# Shaping a nanobody to a HicB antitoxin

A tryptophan near the start of the target's chain marks this site, alongside a phenylalanine and a scattering of acidic side chains. The target is a type II toxin-antitoxin system HicB family antitoxin from Micrococcales, possibly a single domain of it, and the binder is a nanobody. Every structure and outcome here is a model's prediction, untested by experiment.

Target sequence: MSTWHYLPVFVEDEAKVEYSICEVFLDDDGLLEAWTEICSIAASGESADELRSDLEYMLNDVACWAPVRFSDLTVGMRLHPTQSHSA

Starting nanobody: QVQLQESGGGLVQPGGSLRLSCAASGSTSGIKFMGWYRQVPGKERELVATINNNGNTMFADSARGRFTISRGNAKNTVYLQMNNLKPEDTAVYYCWSQLLSDRENGTWGQGTQVTVSS

Predicted starting complex, target first:
Amino acid sequence: MSTWHYLPVFVEDEAKVEYSICEVFLDDDGLLEAWTEICSIAASGESADELRSDLEYMLNDVACWAPVRFSDLTVGMRLHPTQSHSA
Amino acid sequence: QVQLQESGGGLVQPGGSLRLSCAASGSTSGIKFMGWYRQVPGKERELVATINNNGNTMFADSARGRFTISRGNAKNTVYLQMNNLKPEDTAVYYCWSQLLSDRENGTWGQGTQVTVSS
């Protein structure tokens, strides 16, 4: 049984760094199982309230999870919370 | 509540193809993901593929390149096209959905058997 959350990711190309967001699935042990290709993850919903909720999840997850280099994502890795948002 | 109904399972020879369908009914507004898991007896359910509300897809390594996932026009139906099937793909395939509002609990279908055997 998988869980999911948003994850901040980044790509580096010579002198440039670009941060973006992806969706990640974790297995029952909390290890990375799958993730979206970086190809325009946008908040969405079937009402303004749903859109607002999606944006709140994105903001909260970006604040709670340490960014990962996108090319480092691999099945079985463990993702780490940020230290500034430990609860 | 969301209700899920799978169809399309069956017996197929190695190298063959099957197309699984899943129809969602009930309170389908706010579905973030629809997708497929599978379970071999004695093992845990494992992710096969999902599609999000934007149409972006994810695949487990075992399915990448051989399976595709798509949504129907009404967005309440998801399809898993399975090509080049192998004996290790034999499992019960479960449709799964997840509401944005409940990220820890998904909804499961009853499952459909896929058997790949000569």
């Amino acid at each position: 049984m998988s869980t999911w959350h948003y994850l901040p990711v980044f790509v580096e190309d010579e002198a440039k760094v670009e941060y973006s967001i992806c969706e990640v699935f974790l297995d029952d042990d909390g290890l990375l199982e799958a993730w979206t290709e970086i190809c325009s993850i946008a908040a969405s919903g079937e009402s303004a309230d749903e859109l607002r909720s999606d944006l709140e999840y994105m903001l909260n997850d970006v604040a709670c999870w340490a960014p990962v280099r996108f090319s480092d994502l691999t099945v079985g890795m463990r993702l780490h919370p940020t230290q500034s948002h430990s609860a | 509540q969301v209700q899920l109904q799978e169809s399309g399972g069956g017996l197929v020879q190695p190298g063959g193809s099957l197309r699984l369908s899943c129809a969602a009914s009930g309170s389908t507004s706010g579905i973030k993901f629809m997708g497929w898991y599978r379970q071999v007896p004695g093992k845990e359910r494992e992710l096969v593929a999902t599609i999000n509300n934007n149409g972006n897809t994810m695949f487990a390594d075992s399915a990448r390149g051989r399976f595709t996932i798509s949504r129907g026009n009404a967005k309440n139906t998801v399809y898993l096209q399975m090509n080049n099937l192998k004996p290790e793909d034999t499992a019960v395939y479960y449709c799964w959905s997840q509401l944005l509002s409940d990220r820890e609990n998904g909804t499961w279908g009853q499952g459909t058997q896929v058997t790949v055997s000569s």

Numbering runs sequentially along each chain, without an antibody scheme. Changed residues always belong to the nanobody, and the partners they touch belong to the target. Each mutant is made from the running best and compared with it.

## 1. What do Lys32 to Arg and Arg103 to Lys do?

Lys32 in CDR1 touches Trp4, hydrogen-bonds to Tyr6 and forms a salt bridge with Glu23. Arg103 in CDR3 lies against Trp4 and Tyr57 and pairs with Asp61. By the model, the mutant is less likely to bind and is set aside. Lys103 keeps those partners, while Arg32 gains Ser44 and Asp54 but leaves Trp4. That lost packing may outweigh the new polar bonds, though neither change is isolated.

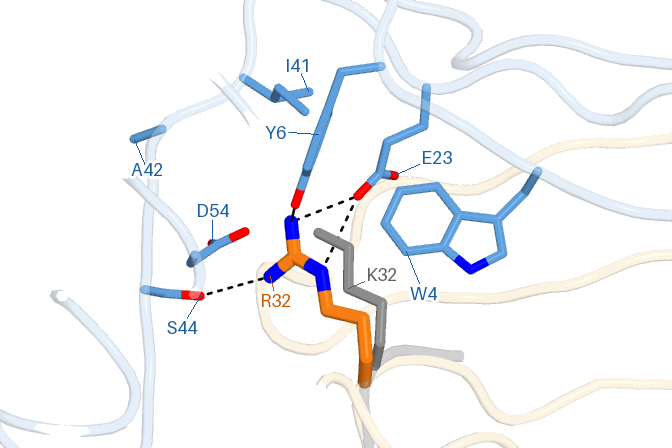
Lys32 to Arg, with the old side chain gray, the new one orange and target residues, including Trp4, Tyr6, Glu23 and Asp54, blue. Only one of the repeated predictions is pictured each time, with dashes for its possible hydrogen bonds; the discussion ignores those that don't recur across predictions.

## 2. How about Gly30 to Ser with Asn56 to His?

Gly30 in CDR1 only grazes Glu46 and Glu50, and Asn56 in CDR2 rests on Thr36. The model finds binding about as likely, so the running best stands. Ser30 hydrogen-bonds to Glu50 and His56 adds Ile41, but the nanobody loses contacts with Glu46 and Tyr57 elsewhere, perhaps cancelling the gains.

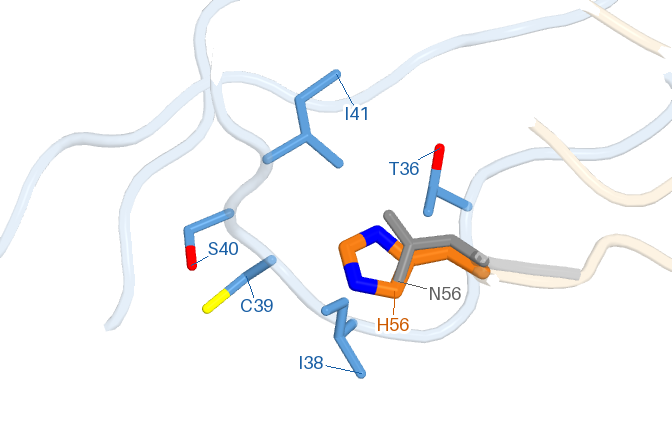
Asn56 to His, near target Thr36 and Ile41.

## 3. What comes of Asn52 to Asp and Gln98 to Lys?

Asn52 in CDR2 hydrogen-bonds to Glu23, while Gln98 in CDR3 hardly reaches Trp4. This mutant is more likely to bind, by the model, and becomes the running best. Lys98 settles against Trp4, and the nanobody's Arg103 gains His5. Asp52 trades its hydrogen bond for a like charge beside Glu23, so the lysine is the more plausible, though unproven, source of the gain.

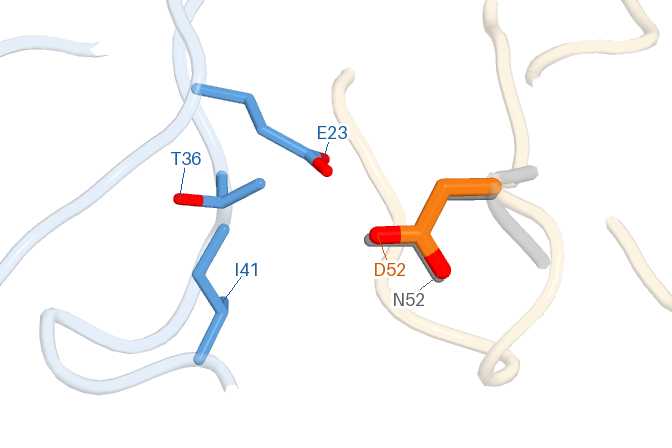
Asn52 to Asp, near target Glu23, Thr36 and Ile41.

## 4. What does Phe33 to Leu do?

Phe33 in CDR1 nestles against Trp4, Glu23 and Phe25. The model rates the mutant far less likely to bind, and it is dropped. Leucine still meets both aromatic residues but no longer reaches Glu23. A flat ring probably fills this space better than a shorter, branched chain.

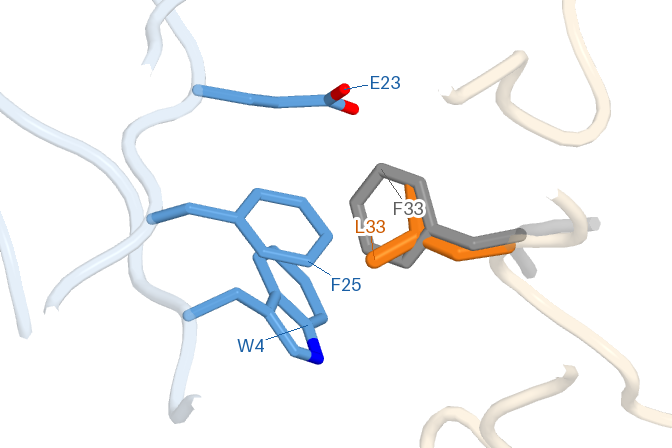
Phe33 to Leu, beside target Trp4, Glu23 and Phe25.

## 5. What about Asp52 to Lys with Arg103 to Leu?

Asp52 sits against Glu23, and Arg103 spans Trp4, His5 and Tyr57 while pairing with Asp61. Binding is far less likely, by the model, so both changes are discarded. The nanobody cannot be placed reliably, leaving no contacts to read. Leucine cannot form the salt bridge with Asp61, but Lys52 could also be responsible.

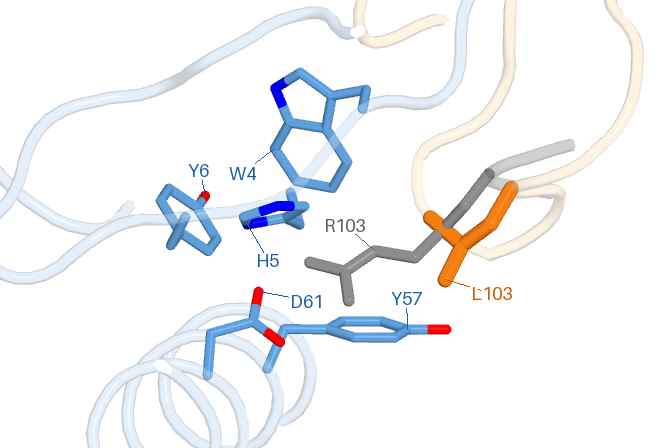
Arg103 to Leu, with target Trp4, His5, Tyr57 and Asp61.

## 6. How does Phe33 to Tyr fare?

The ring of Phe33 contacts Trp4, Glu23 and Phe25. This mutant is less likely to bind, by the model, and phenylalanine stays. Tyrosine keeps those neighbors and hydrogen-bonds to Glu23, while the nanobody's Arg64 loses its salt bridge to Glu37. Making room for the hydroxyl may shift the fit.

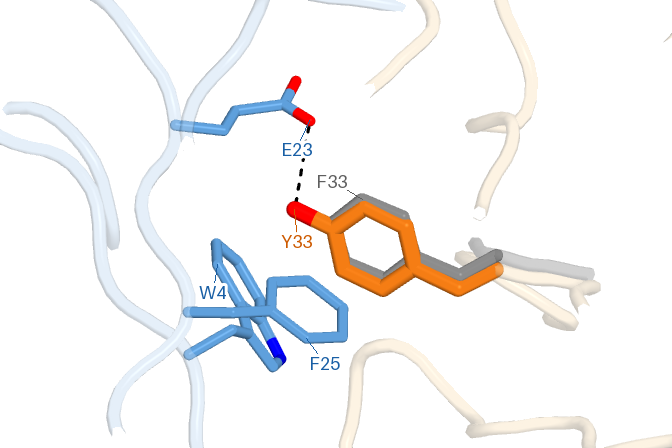
Phe33 to Tyr, beside target Trp4, Glu23 and Phe25.

## 7. What follows from Thr50 to Phe and Arg103 to Tyr?

Thr50 in CDR2 touches Phe25, and Arg103 links Trp4, His5, Tyr57 and Asp61. The model judges binding far less likely, and neither change is kept. Phe50 adds Thr36, but the nanobody's Met58 loses Glu23 and Phe25, which suggests crowding. Tyr103 gives up Trp4 and His5 and replaces the salt bridge with a hydrogen bond. Either could account for the drop.

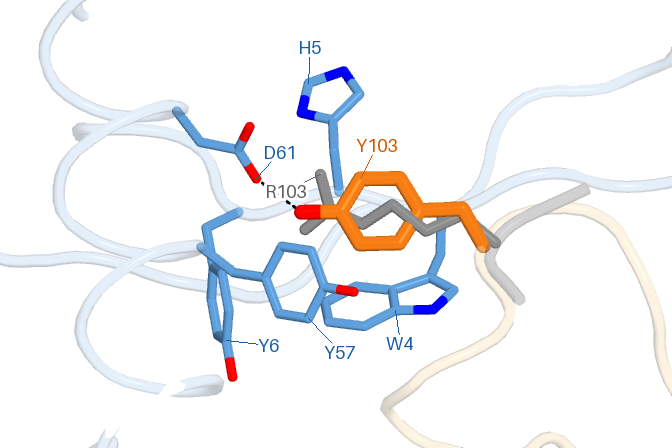
Arg103 to Tyr, with target Trp4, His5, Tyr57 and Asp61.

## 8. What does Ser29 to Asp do?

Ser29 in CDR1 hydrogen-bonds to Glu46. By the model, the mutant is about as likely to bind, and the running best is unchanged. Aspartate loses that bond and puts a like charge near Glu46, a mismatch perhaps softened by water at the interface's edge.

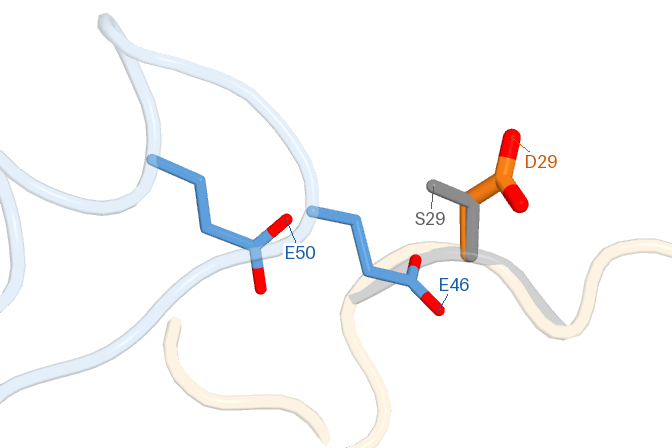
Ser29 to Asp, near target Glu46 and Glu50.

## 9. And Met58 to Asn?

Met58 in CDR2 stretches across Glu23, Phe25, Ala34, Trp35 and Thr36. The model makes this mutant less likely to bind, so methionine remains. Asparagine falls short of Glu23 and Phe25, suggesting that the spot suits a long, nonpolar chain.

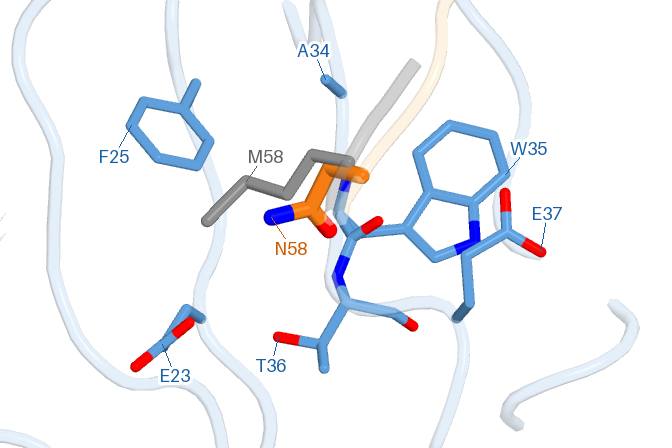
Met58 to Asn, among target Glu23, Phe25, Ala34, Trp35 and Thr36.

## 10. What happens with Phe33 to Leu and Phe59 to Tyr?

Phe33 meets Trp4, Glu23 and Phe25, while Phe59 in CDR2 leans on Glu37. The pair is far less likely to bind, by the model, and is left behind. Tyr59 keeps Glu37, and Leu33 again misses Glu23. Since leucine alone causes a large drop, it probably explains this one.

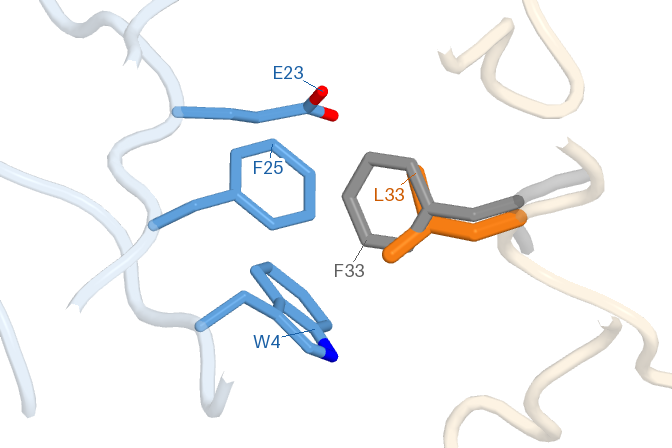
Phe33 to Leu, with target Trp4, Glu23 and Phe25.

## 11. What does Thr50 to Ser do?

Thr50 lies against Phe25. By the model, the mutant is more likely to bind, and it takes over as the running best. Serine still touches Phe25, while the nanobody's Lys98 gains a hydrogen bond to the Ser2 backbone and its Glu104 meets Thr3. Removing a methyl group may let the surfaces settle closer.

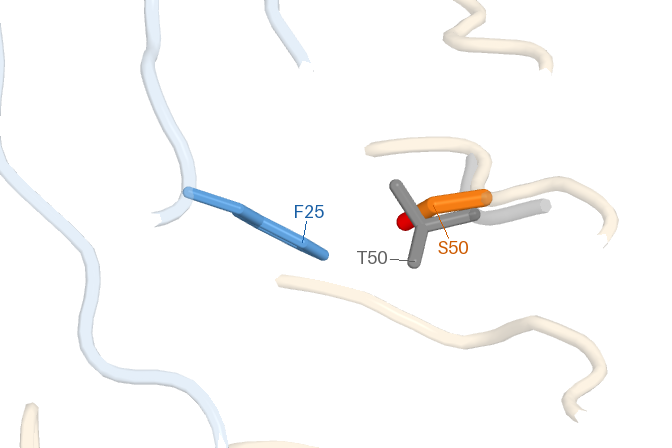
Thr50 to Ser, beside target Phe25.

## 12. How do Ser29 to Tyr and Ser101 to Tyr fare?

Ser29 now only brushes Glu46 and Glu50, and Ser101 in CDR3 scarcely meets Tyr57. The model finds this mutant more likely to bind, and both changes are carried forward. Tyr29 covers Glu46 and Glu50 and hydrogen-bonds to Ser47, while Tyr101 rests on Ser53. The nanobody's Tyr37 also shifts from Ser2 to Met1 and Glu33. The rings probably cover surface that serine cannot reach, though their separate shares are unknown.

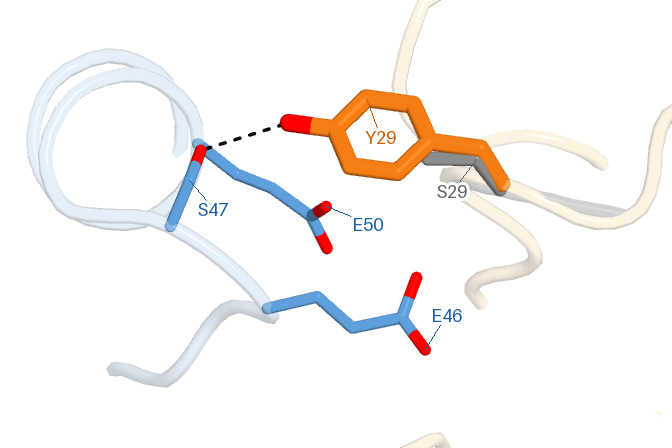
Ser29 to Tyr, near target Glu46, Ser47 and Glu50.

## 13. What about Tyr29 to Arg with Met58 to Pro?

Tyr29 engages Glu46, Ser47 and Glu50, and Met58 reaches from Glu23 and Phe25 to Ala34, Trp35 and Thr36. Binding becomes far less likely, by the model, and the running best stays. Arg29 only skims the glutamates despite its opposite charge. Pro58 loses Glu23 and Ala34, and neighboring nanobody backbone bonds to Glu37 disappear. Proline may distort the strand, but both changes could contribute.

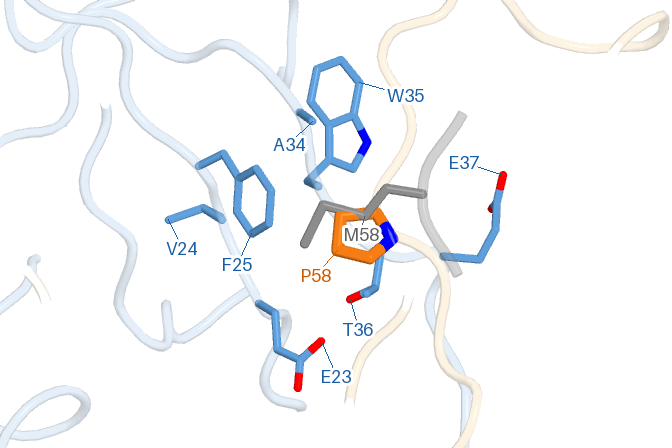
Met58 to Pro, among target Glu23, Phe25, Trp35, Thr36 and Glu37.

## 14. What do Phe33 to Val and Phe59 to Ile do?

Phe33 sits against Trp4, Glu23 and Phe25, while Phe59 touches Glu37 and bonds to it through its own backbone. The model rates the mutant far less likely to bind, so it is dropped. No dependable arrangement of the complex emerges. Valine probably underfills the space, as leucine seems to, although Ile59 may share the blame.

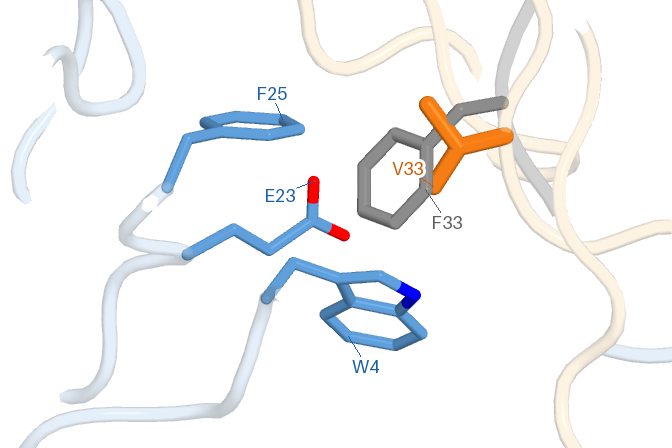
Phe33 to Val, with target Trp4, Glu23 and Phe25.

## 15. How about Met58 to Glu?

Met58 contacts Glu23, Phe25, Ala34, Trp35 and Thr36. This mutant is far less likely to bind, by the model, and is not kept. Glutamate retains Phe25, Trp35 and Thr36 but brings its charge close to Glu23. Repulsion in a largely nonpolar spot is the likely cost.

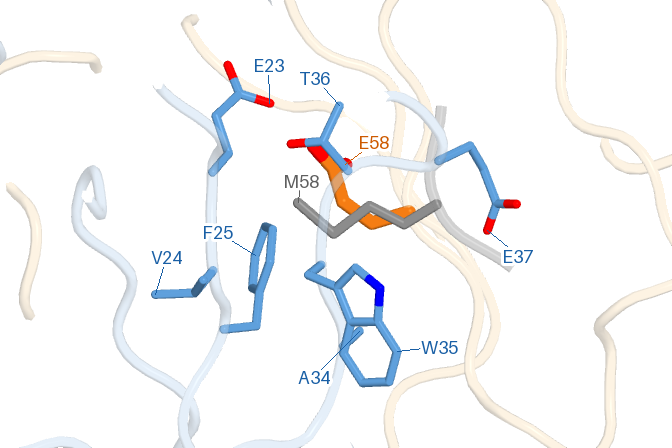
Met58 to Glu, among target Glu23, Phe25, Trp35 and Thr36.

## 16. What does Arg103 to Lys do alone?

Arg103 touches Trp4, His5 and Tyr57, pairs with Asp61 and bonds to Thr3 through its own backbone. The model finds binding about as likely, and arginine stays. Lysine keeps everything except His5, so either long, positive chain seems to serve. This points to Arg32 as the problem in the first mutant, although the surrounding sequence differs.

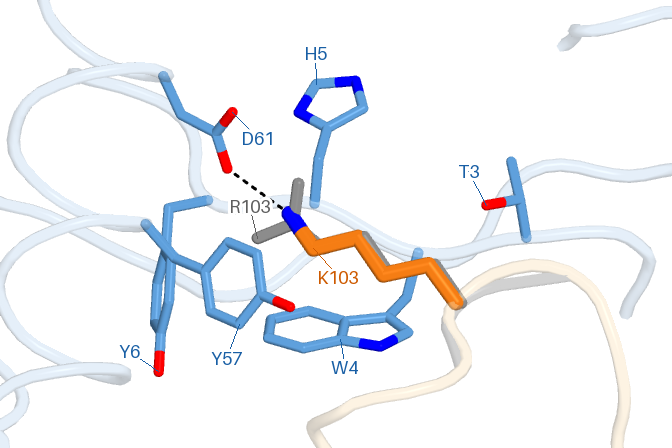
Arg103 to Lys, with target Thr3, Trp4, His5, Tyr57 and Asp61.

## The overall best

Mutant 12 is the overall best, carrying Ser29 to Tyr, Thr50 to Ser, Asn52 to Asp, Gln98 to Lys and Ser101 to Tyr. By the model, it is far more likely to bind than the starting nanobody, and its interface is predicted with confidence.

Final nanobody: QVQLQESGGGLVQPGGSLRLSCAASGSTYGIKFMGWYRQVPGKERELVASIDNNGNTMFADSARGRFTISRGNAKNTVYLQMNNLKPEDTAVYYCWSKLLYDRENGTWGQGTQVTVSS

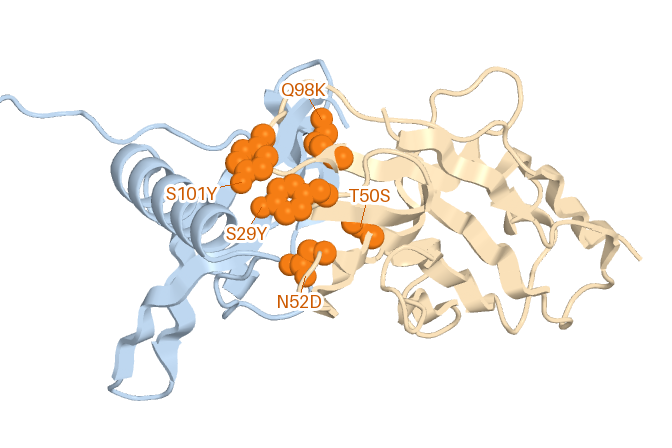
The final complex, with the target pale blue, the nanobody pale orange and side chains that differ from the start as orange spheres.

## What does this target want from a binder?

The predictions favor nonpolar cover for the target's Trp4 and Phe25 and the neighboring Glu23. On the nanobody, that means phenylalanine at 33 and methionine at 58, with a small serine at 50. They also favor long, positive chains that lie on Trp4: lysine at 32 and 98, and arginine or lysine at 103, reaching the target's Asp61. Tyrosines at 29 and 101 help as a pair, and the evidence for Lys98 likewise comes only with Asp52.

The predictions argue against shrinking the ring at 33 or adding a hydroxyl to it, and against a short polar or acidic residue at 58. Bulk at 50, proline at 58 and an uncharged residue at 103 also look unfavorable, though each appears only alongside another change. Across this acidic site, close fit seems to count for more than an extra hydrogen bond or salt bridge.